The target is an HTH merR-type domain-containing protein, or possibly one domain of it.

Target sequence: MIADFYYRRVDQLRKEVVCLGKRLDAARTPEEVNLVSTQVRDLRTRVRRMCDELDIFTDGSESLDCMVGRIMRTLSGKDTP

Starting minibinder: MKKAIKAFKKLIKFVNKPGLSPDEKEAILKLIRDKIIPREIEKHKKGMSKEEAKFLKKFMKKFFELMILINKLEKKLAKQ

Predicted starting complex, target first:
């Protein structure tokens, strides 16, 4: 049940992104572009909320900060950020 | 499963930080999708059932693919 719920939410959001992309490609007025931009902001908020909802299933995990640091060094390792 | 979810949530926070260029964000998201998700699932496999590992692998792949699409759409908006 919970797995299907999250799969469906992600799939729905993906469909919305595709639809917004098509609307942006077809946009002919600044008003139409602004509507897409507003809906993208809303969509990002809904994605963040979905991620926050997963917190109820988590306990401490500290190794991620180290892993993120390694990723950043790998991507820019020869040229310091 | 809880430890793996926490790890993935921190990755999500990282890629959403201000200061990442769209190209950096794309590269990081693709690295997460292709290499980090399988590695994190394997790292936490002993703490998850087979069903939990299957769910998390599939969900996180779908989730980071969504983030790649959102990033591409935002790049296109910036060019308008």
């Amino acid at each position: 049940m919970i797995a299907d719920f999250y799969y469906r939410r992600v799939d729905q959001l993906r469909k919305e992104v595709v639809c917004l992309g098509k609307r942006l490609d077809a946009a002919r007025t600044p008003e139409e572009v602004n509507l897409v931009s507003t809906q993208v902001r809303d969509l990002r908020t809904r994605v963040r909320r979905m991620c926050d909802e997963l917190d109820i299933f988590t306990d401490g995990s500290e190794s991620l900060d180290c892993m993120v640091g390694r990723i950043m060094r790998t991507l820019s390792g020869k040229d310091t950020p | 499963m809880k430890k793996a979810i926490k790890a993935f949530k921190k990755l999500i926070k990282f890629v959403n930080k201000p200061g990442l260029s769209p190209d950096e964000k794309e590269a990081i998201l693709k690295l997460i999708r292709d290499k980090i998700i399988p590695r994190e699932i394997e790292k936490h496999k002993k703490g998850m059932s087979k069903e939990e590992a299957k769910f998390l692998k599939k969900f996180m792949k779908k989730f980071f693919e969504l983030m790649i699409l959102i990033n591409k759409l935002e790049k296109k908006l910036a060019k308008q």

Every structure and outcome we discuss is predicted by a model; none has been measured at the bench.

## Variant 1: I12->V

We begin with I12->V in the binder's first helix, where isoleucine rests against the target's C51. Predicted affinity is essentially unchanged, so the starting design remains our reference. Valine still reaches C51, which suggests the extra carbon contributes little.

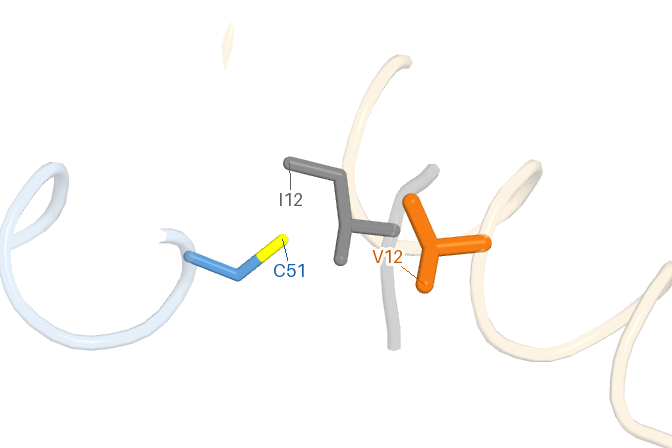
I12->V beside target C51, with the old side chain gray, the new one orange and target residues blue. The close-ups each come from a single predicted structure, whose polar contacts are dashed; the text goes by what most predictions agree on, which may be fewer bonds.

## Variant 2: K3->Q + L73->W + E74->W

Binder K3 has no regular partner. In the third helix, L73 touches target L20 and V40, while E74 touches V40 and forms a salt bridge with target R44.

Predicted affinity decreases sharply, and the model cannot place the binder reliably. Adjacent tryptophans may crowd this surface, and the acid that paired with R44 is gone, but we cannot separate the causes.

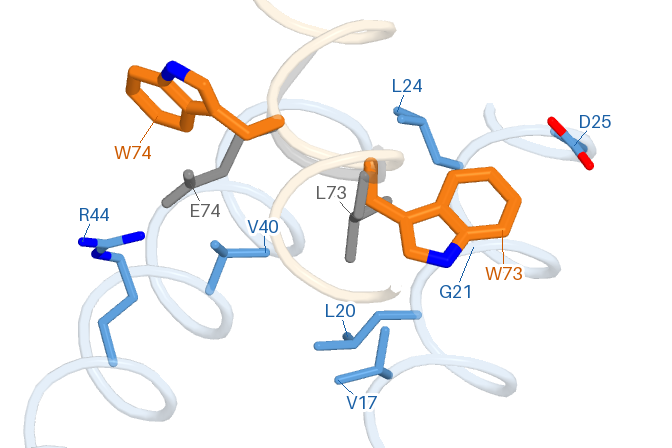
L73->W + E74->W laid onto the reference pose, near target L20, L24, V40 and R44.

## Variant 3: F63->Y

Binder F63, in the third helix, lies against target V47 and M50. With tyrosine here, predicted affinity increases, and this becomes the reference.

The ring keeps those neighbors, adds target C51 and now hydrogen-bonds to the backbone of V47. Binder L66 also reaches V47. The likely benefit is a polar anchor gained without giving up hydrophobic contact.

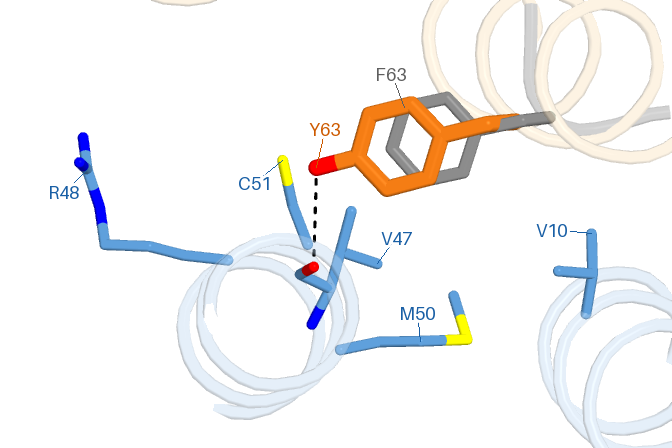
F63->Y among target V10, V47, R48, M50 and C51.

## Variant 4: L69->Y

Next comes another tyrosine, replacing binder L69, which leans on target R14. Predicted affinity decreases steeply, and we keep the leucine.

Y69 touches both R14 and target V17, but far away, binder K2 loses target T58 and binder I5 loses target L54. Perhaps accommodating the ring shifts the binder, though the local contacts alone do not explain the drop.

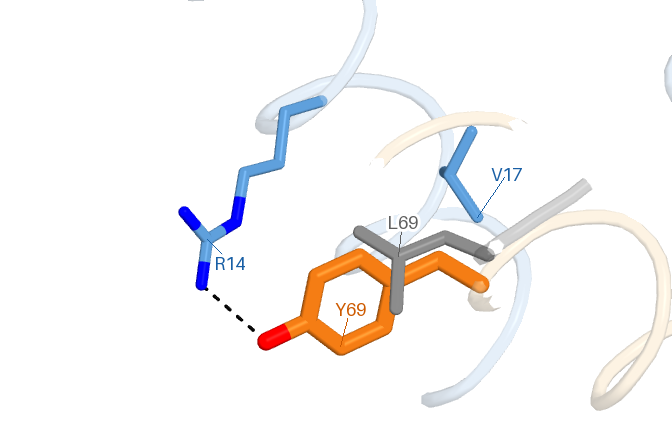
L69->Y beside target R14 and V17.

## Variant 5: R39->H + F55->P + E74->P

Binder R39 has no consistent partner, F55 covers target A3, Y6 and Y7, and E74 pairs with target R44. The result is a large decrease in predicted affinity, with no trustworthy binding arrangement.

Proline cannot donate the backbone hydrogen bond a helix needs, so placing two in the third helix plausibly distorts the main binding surface.

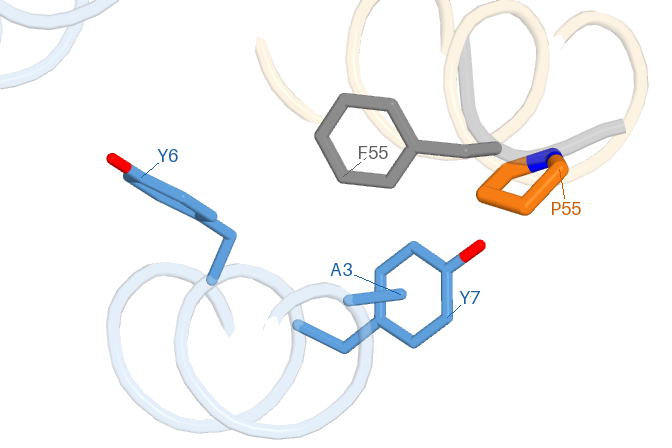
F55->P laid onto the reference pose, near target A3, Y6 and Y7.

## Variant 6: K2->R + K10->H + L66->V

In the reference, binder K2 touches target T58, K10 has no lasting contact, and L66 sits among target V10, L13, R14 and V47. Predicted affinity holds about level, and the reference stays.

R2 keeps T58, H10 finds target L64, and V66 retains only R14, while binder L69 picks up target V17. These gains may offset the shorter reach of valine.

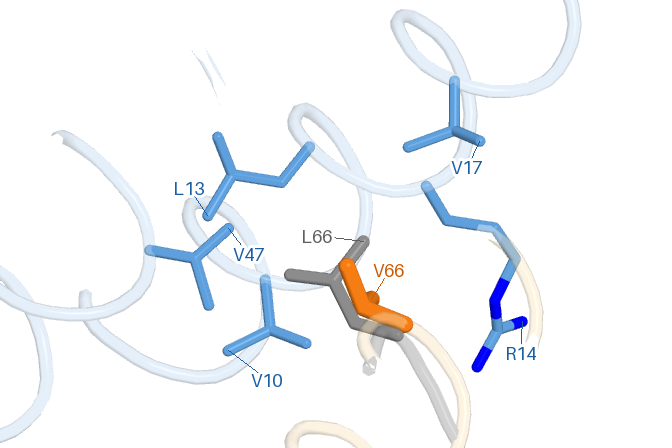
L66->V with target V10, L13, R14, V17 and V47.

## Variant 7: N16->Q + L69->M + I70->L

Binder N16 hydrogen-bonds to target R44, L69 touches R14, and I70 touches V17 and R44. We see no real change in predicted affinity and carry nothing forward.

Q16 gives up the hydrogen bond and only grazes target R48. L70 loses V17, but binder M69 and L73 now reach it, so the hydrophobic coverage seems simply to be redistributed.

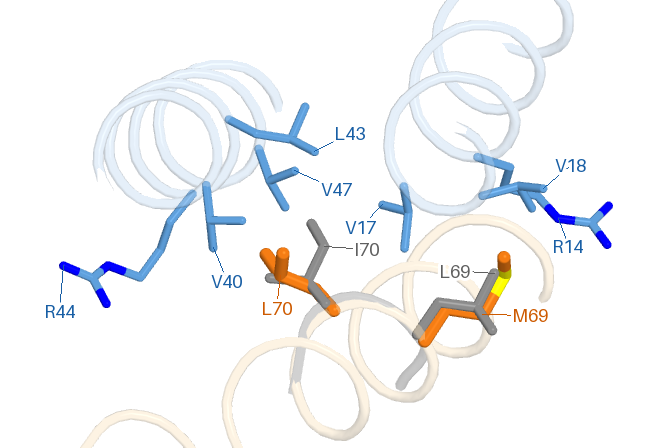
L69->M + I70->L near target R14, V17, V40 and R44.

## Variant 8: K9->H + I12->T + Y63->D

All three binder residues touch target C51. K9 also forms a salt bridge with target D55, and Y63 holds its hydrogen bond to V47.

Predicted affinity decreases dramatically. T12 and D63 make no sustained contact, and H9 turns up at target M67, indicating a different pose. Replacing hydrophobic side chains with polar ones while removing a salt bridge probably undoes the grip around C51.

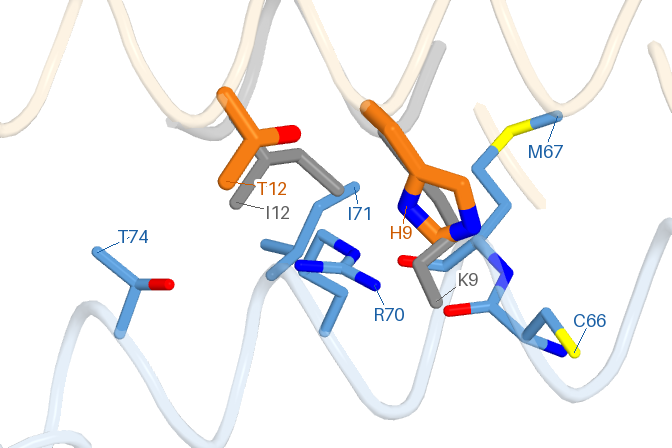
K9->H + I12->T, with the old binder laid onto the new pose, near target M67, R70 and I71.

## Variant 9: L11->F

Binder L11, in the first helix, does not regularly touch the target. Phenylalanine leaves predicted affinity about where it was, so the reference stands. The ring finds no partner either, and a new salt bridge between binder K2 and target D59 brings no evident benefit.

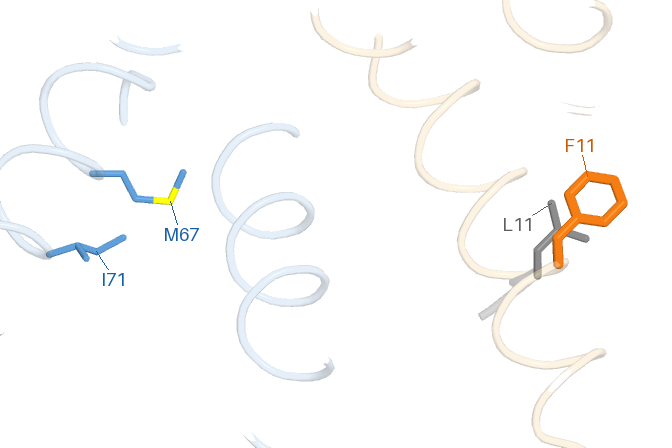
L11->F with target M67 and I71.

## Variant 10: K6->Q + E40->D + L69->M

Neither binder K6 nor E40 has a stable partner in this reference, and L69 touches target R14. Here predicted affinity decreases, and we drop the variant.

Q6 meets target F57 and T58, M69 adds V17, and D40 stays unengaged. Binder K2 loses T58, while I5 gains target I56. M69 was tolerated in variant 7, which hints at the other mutations, but the contacts offer no clear explanation.

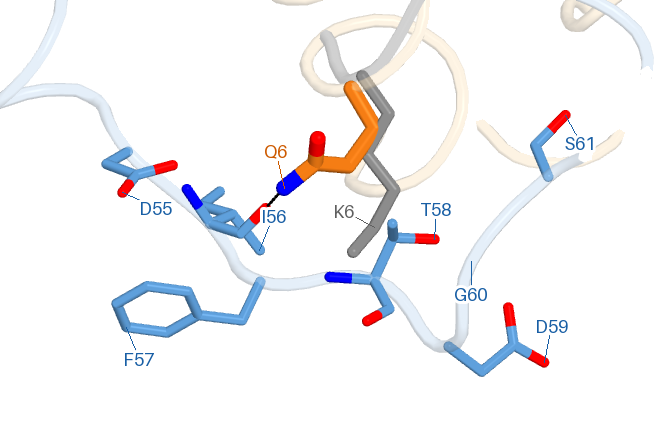
K6->Q beside the target stretch from D55 to S61.

## Variant 11: I41->V + F55->S + K62->A

Binder I41 makes no persistent contact, and F55 covers target A3, Y6 and Y7. K62 touches target Y7 and V10 and pairs with D11, but also sits near the positive R14.

Predicted affinity increases, and all three mutations enter the reference. S55 hydrogen-bonds to target D4, A62 keeps Y7, and V41 remains unengaged. Binder F8 gains target L54, and K9 gains a hydrogen bond to the C51 backbone, although some third-helix contacts lapse, including L66 with target V47. Less bulk and less repulsion from R14 may let the binder settle differently, but no single mutation can take the credit.

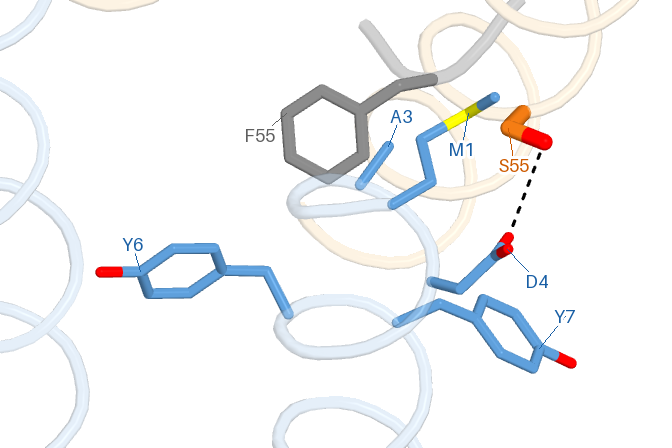
F55->S near target M1, A3, D4, Y6 and Y7.

## Variant 12: R39->K + M60->F + Y63->F

Binder R39 now lies near the like-charged target R70, M60 has no regular partner, and Y63 touches target V47 and M50, hydrogen-bonding to the former.

We get a steep decrease in predicted affinity. K39 and F60 do not engage, while F63 touches target V10, M50 and C51 without the hydrogen bond. Binder K9 also loses its hold on C51. This fits variant 3 in suggesting that the hydroxyl matters, though the other mutations may contribute.

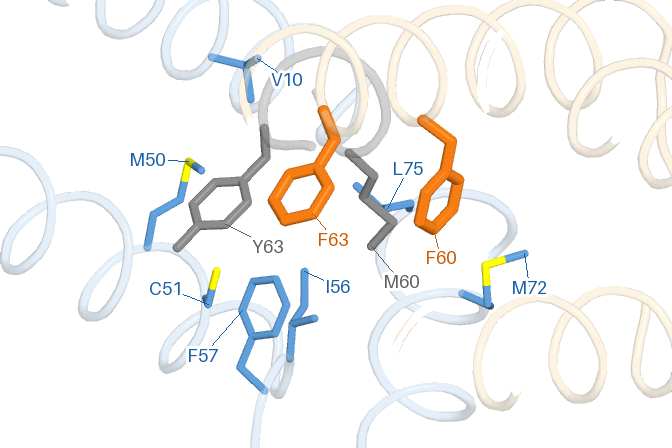
M60->F + Y63->F with target V10, M50, C51, F57 and M72.

## Variant 13: K2->R + K6->R + F59->N

Binder K2 touches target F57. K6 runs along the target's T58 to G60 loop, with a salt bridge to D59 and a hydrogen bond to S61. F59 nestles among target Y6, Y7, V10 and L54.

Predicted affinity decreases by a wide margin. R2 disengages, and R6 keeps only T58. N59 touches target A3 and Y7 and hydrogen-bonds to the Y7 backbone, but abandons Y6, V10 and L54. A small amide is probably a poor substitute in this hydrophobic patch, and the weakened loop contacts may add to the cost.

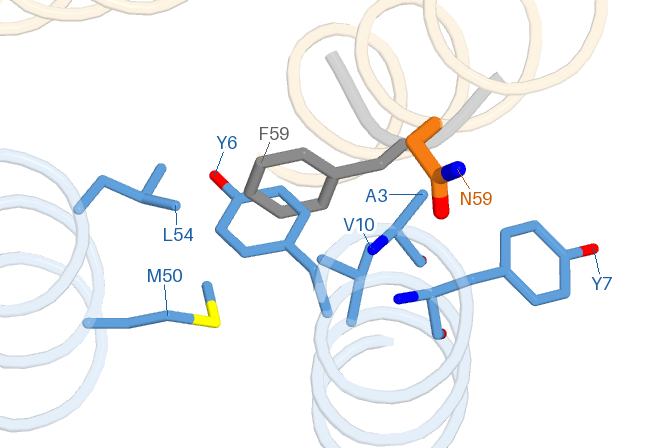
F59->N among target A3, Y6, Y7, V10 and L54.

## Variant 14: E40->A

Binder E40, in the second helix, forms a salt bridge with target R70 but also approaches the negative target E62. Predicted affinity hardly moves, and we keep the reference. Alanine makes no contact, so the lost attraction and lost repulsion may roughly cancel.

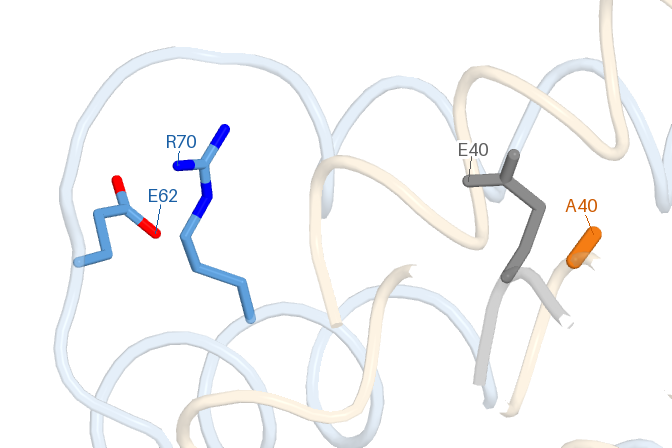
E40->A near target E62 and R70.

## Variant 15: A7->Y + L56->F + F59->M

Binder A7 brushes target E62 and M67, L56 brushes A3, and F59 occupies the patch formed by Y6, Y7, V10 and L54.

A large decrease in predicted affinity follows. The binder's new Y7 reaches target M67 and R70, and F56 still only skims A3. M59 touches target A3, Y6 and Y7 but, like asparagine before it, misses V10 and L54. That suggests the phenyl ring's shape matters, although neither replacement was tested alone.

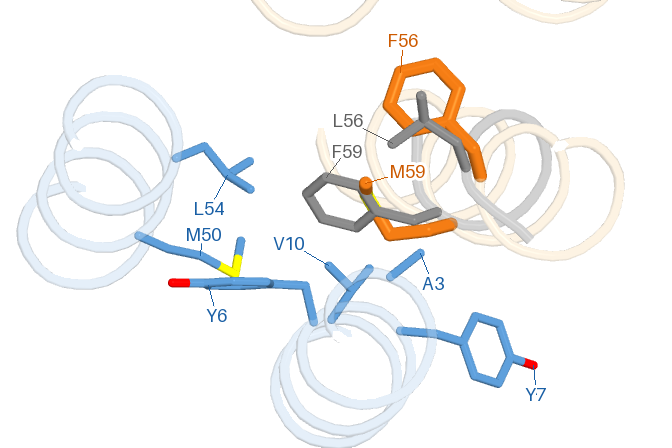
L56->F + F59->M near target A3, Y6, Y7, V10 and L54.

## Variant 16: A27->L

Binder A27 sits in the second helix, clear of the target. With leucine, predicted affinity is much the same, and the reference is retained. The larger side chain touches nothing on the target, which probably explains the indifference.

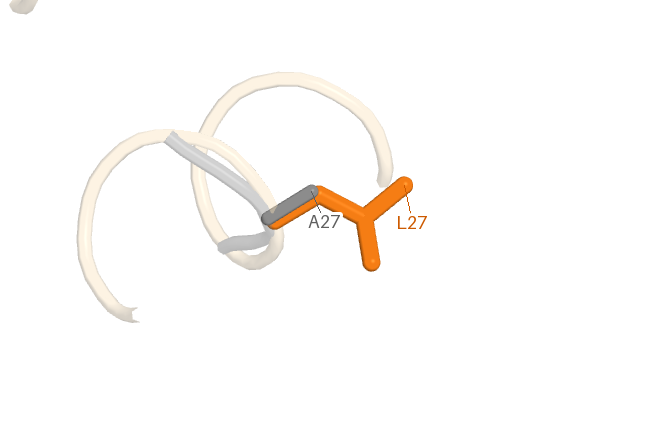
A27->L, with no target residue close enough to draw.

## Variant 17: K6->H + L69->Y + E74->D

Binder K6 engages the target loop around D59 and S61, L69 touches R14, and E74 touches V40 while pairing with R44.

Predicted affinity decreases, so the reference stays. H6 touches target T58, G60 and E62 and hydrogen-bonds to the E62 backbone, but loses the D59 salt bridge. D74 keeps R44 but not V40, and binder L77 loses target V36. Y69 touches only R14 and is a plausible contributor, given its cost alone in variant 4.

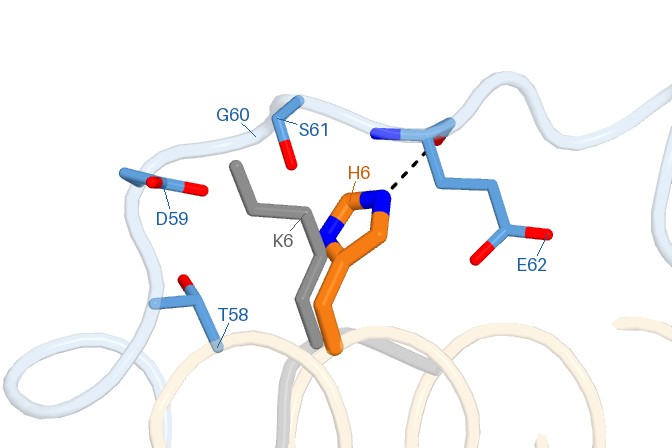
K6->H beside target T58, D59, G60, S61 and E62.

## Variant 18: I12->V + K50->E + S55->A

Binder I12 touches target C51, K50 has no consistent partner, and S55 hydrogen-bonds to target D4. Predicted affinity increases, and we adopt all three mutations.

V12 keeps C51, E50 makes no contact, and A55 trades the hydrogen bond for contact with target M1. Binder L66 regains target V47. Since I12->V was neutral earlier, the gain more likely comes from the other two, perhaps through alanine's preference for helices or the shift in charge.

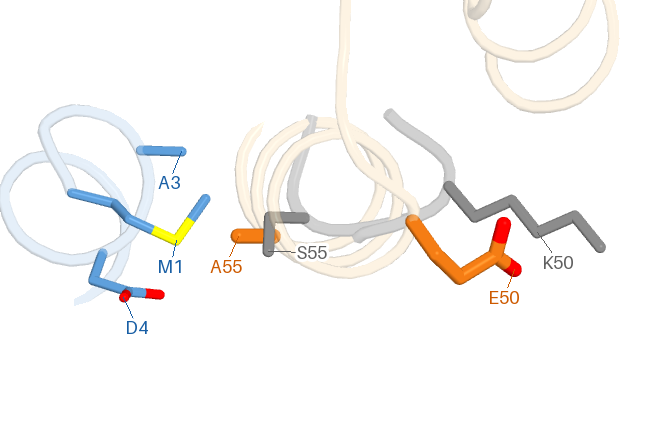
K50->E + S55->A near target M1, A3 and D4.

## What this target wants

Variant 18 is the best design overall, with a confidently modelled interface and a large increase in predicted affinity over the start. It carries I12->V + I41->V + K50->E + F55->A + K62->A + F63->Y.

Final sequence: MKKAIKAFKKLVKFVNKPGLSPDEKEAILKLIRDKIIPREVEKHKKGMSEEEAKALKKFMKAYFELMILINKLEKKLAKQ

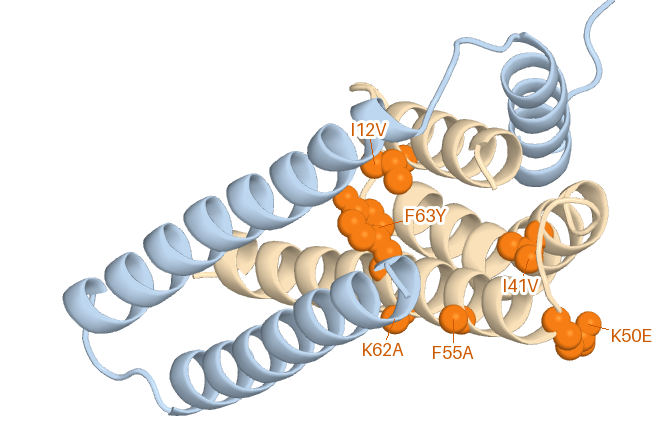
The final complex, with the target pale blue, the binder pale orange and side chains that differ from the start as orange spheres.

The predictions favor a hydrophobic face along the binder's third helix. The clearest preference is tyrosine at 63, lying against target V47 and M50 and hydrogen-bonding to the V47 backbone. Phenylalanine at 59 appears to suit target Y6, Y7, V10 and L54. Aliphatic residues at binder 66, 70, 73 and 77 continue that face toward target L24 and V36, while small residues at 55 and 62 fit the best combinations.

On the first helix, the favored design has hydrophobic residues at 5, 8 and 12 facing target F57, L54 and C51, and lysine at 6 along the T58 to G60 loop. It also keeps binder K9, E74 and K76 paired with target D55, R44 and D25, respectively, though these salt bridges were never tested individually.

The predictions argue against tyrosine at binder 69 and, from combined mutations, against prolines in the third helix, tryptophans at 73 and 74, aspartate at 63, and replacing F59 or K6. Extra bulk at positions that do not reach the target, such as 11 and 27, brings no predicted gain.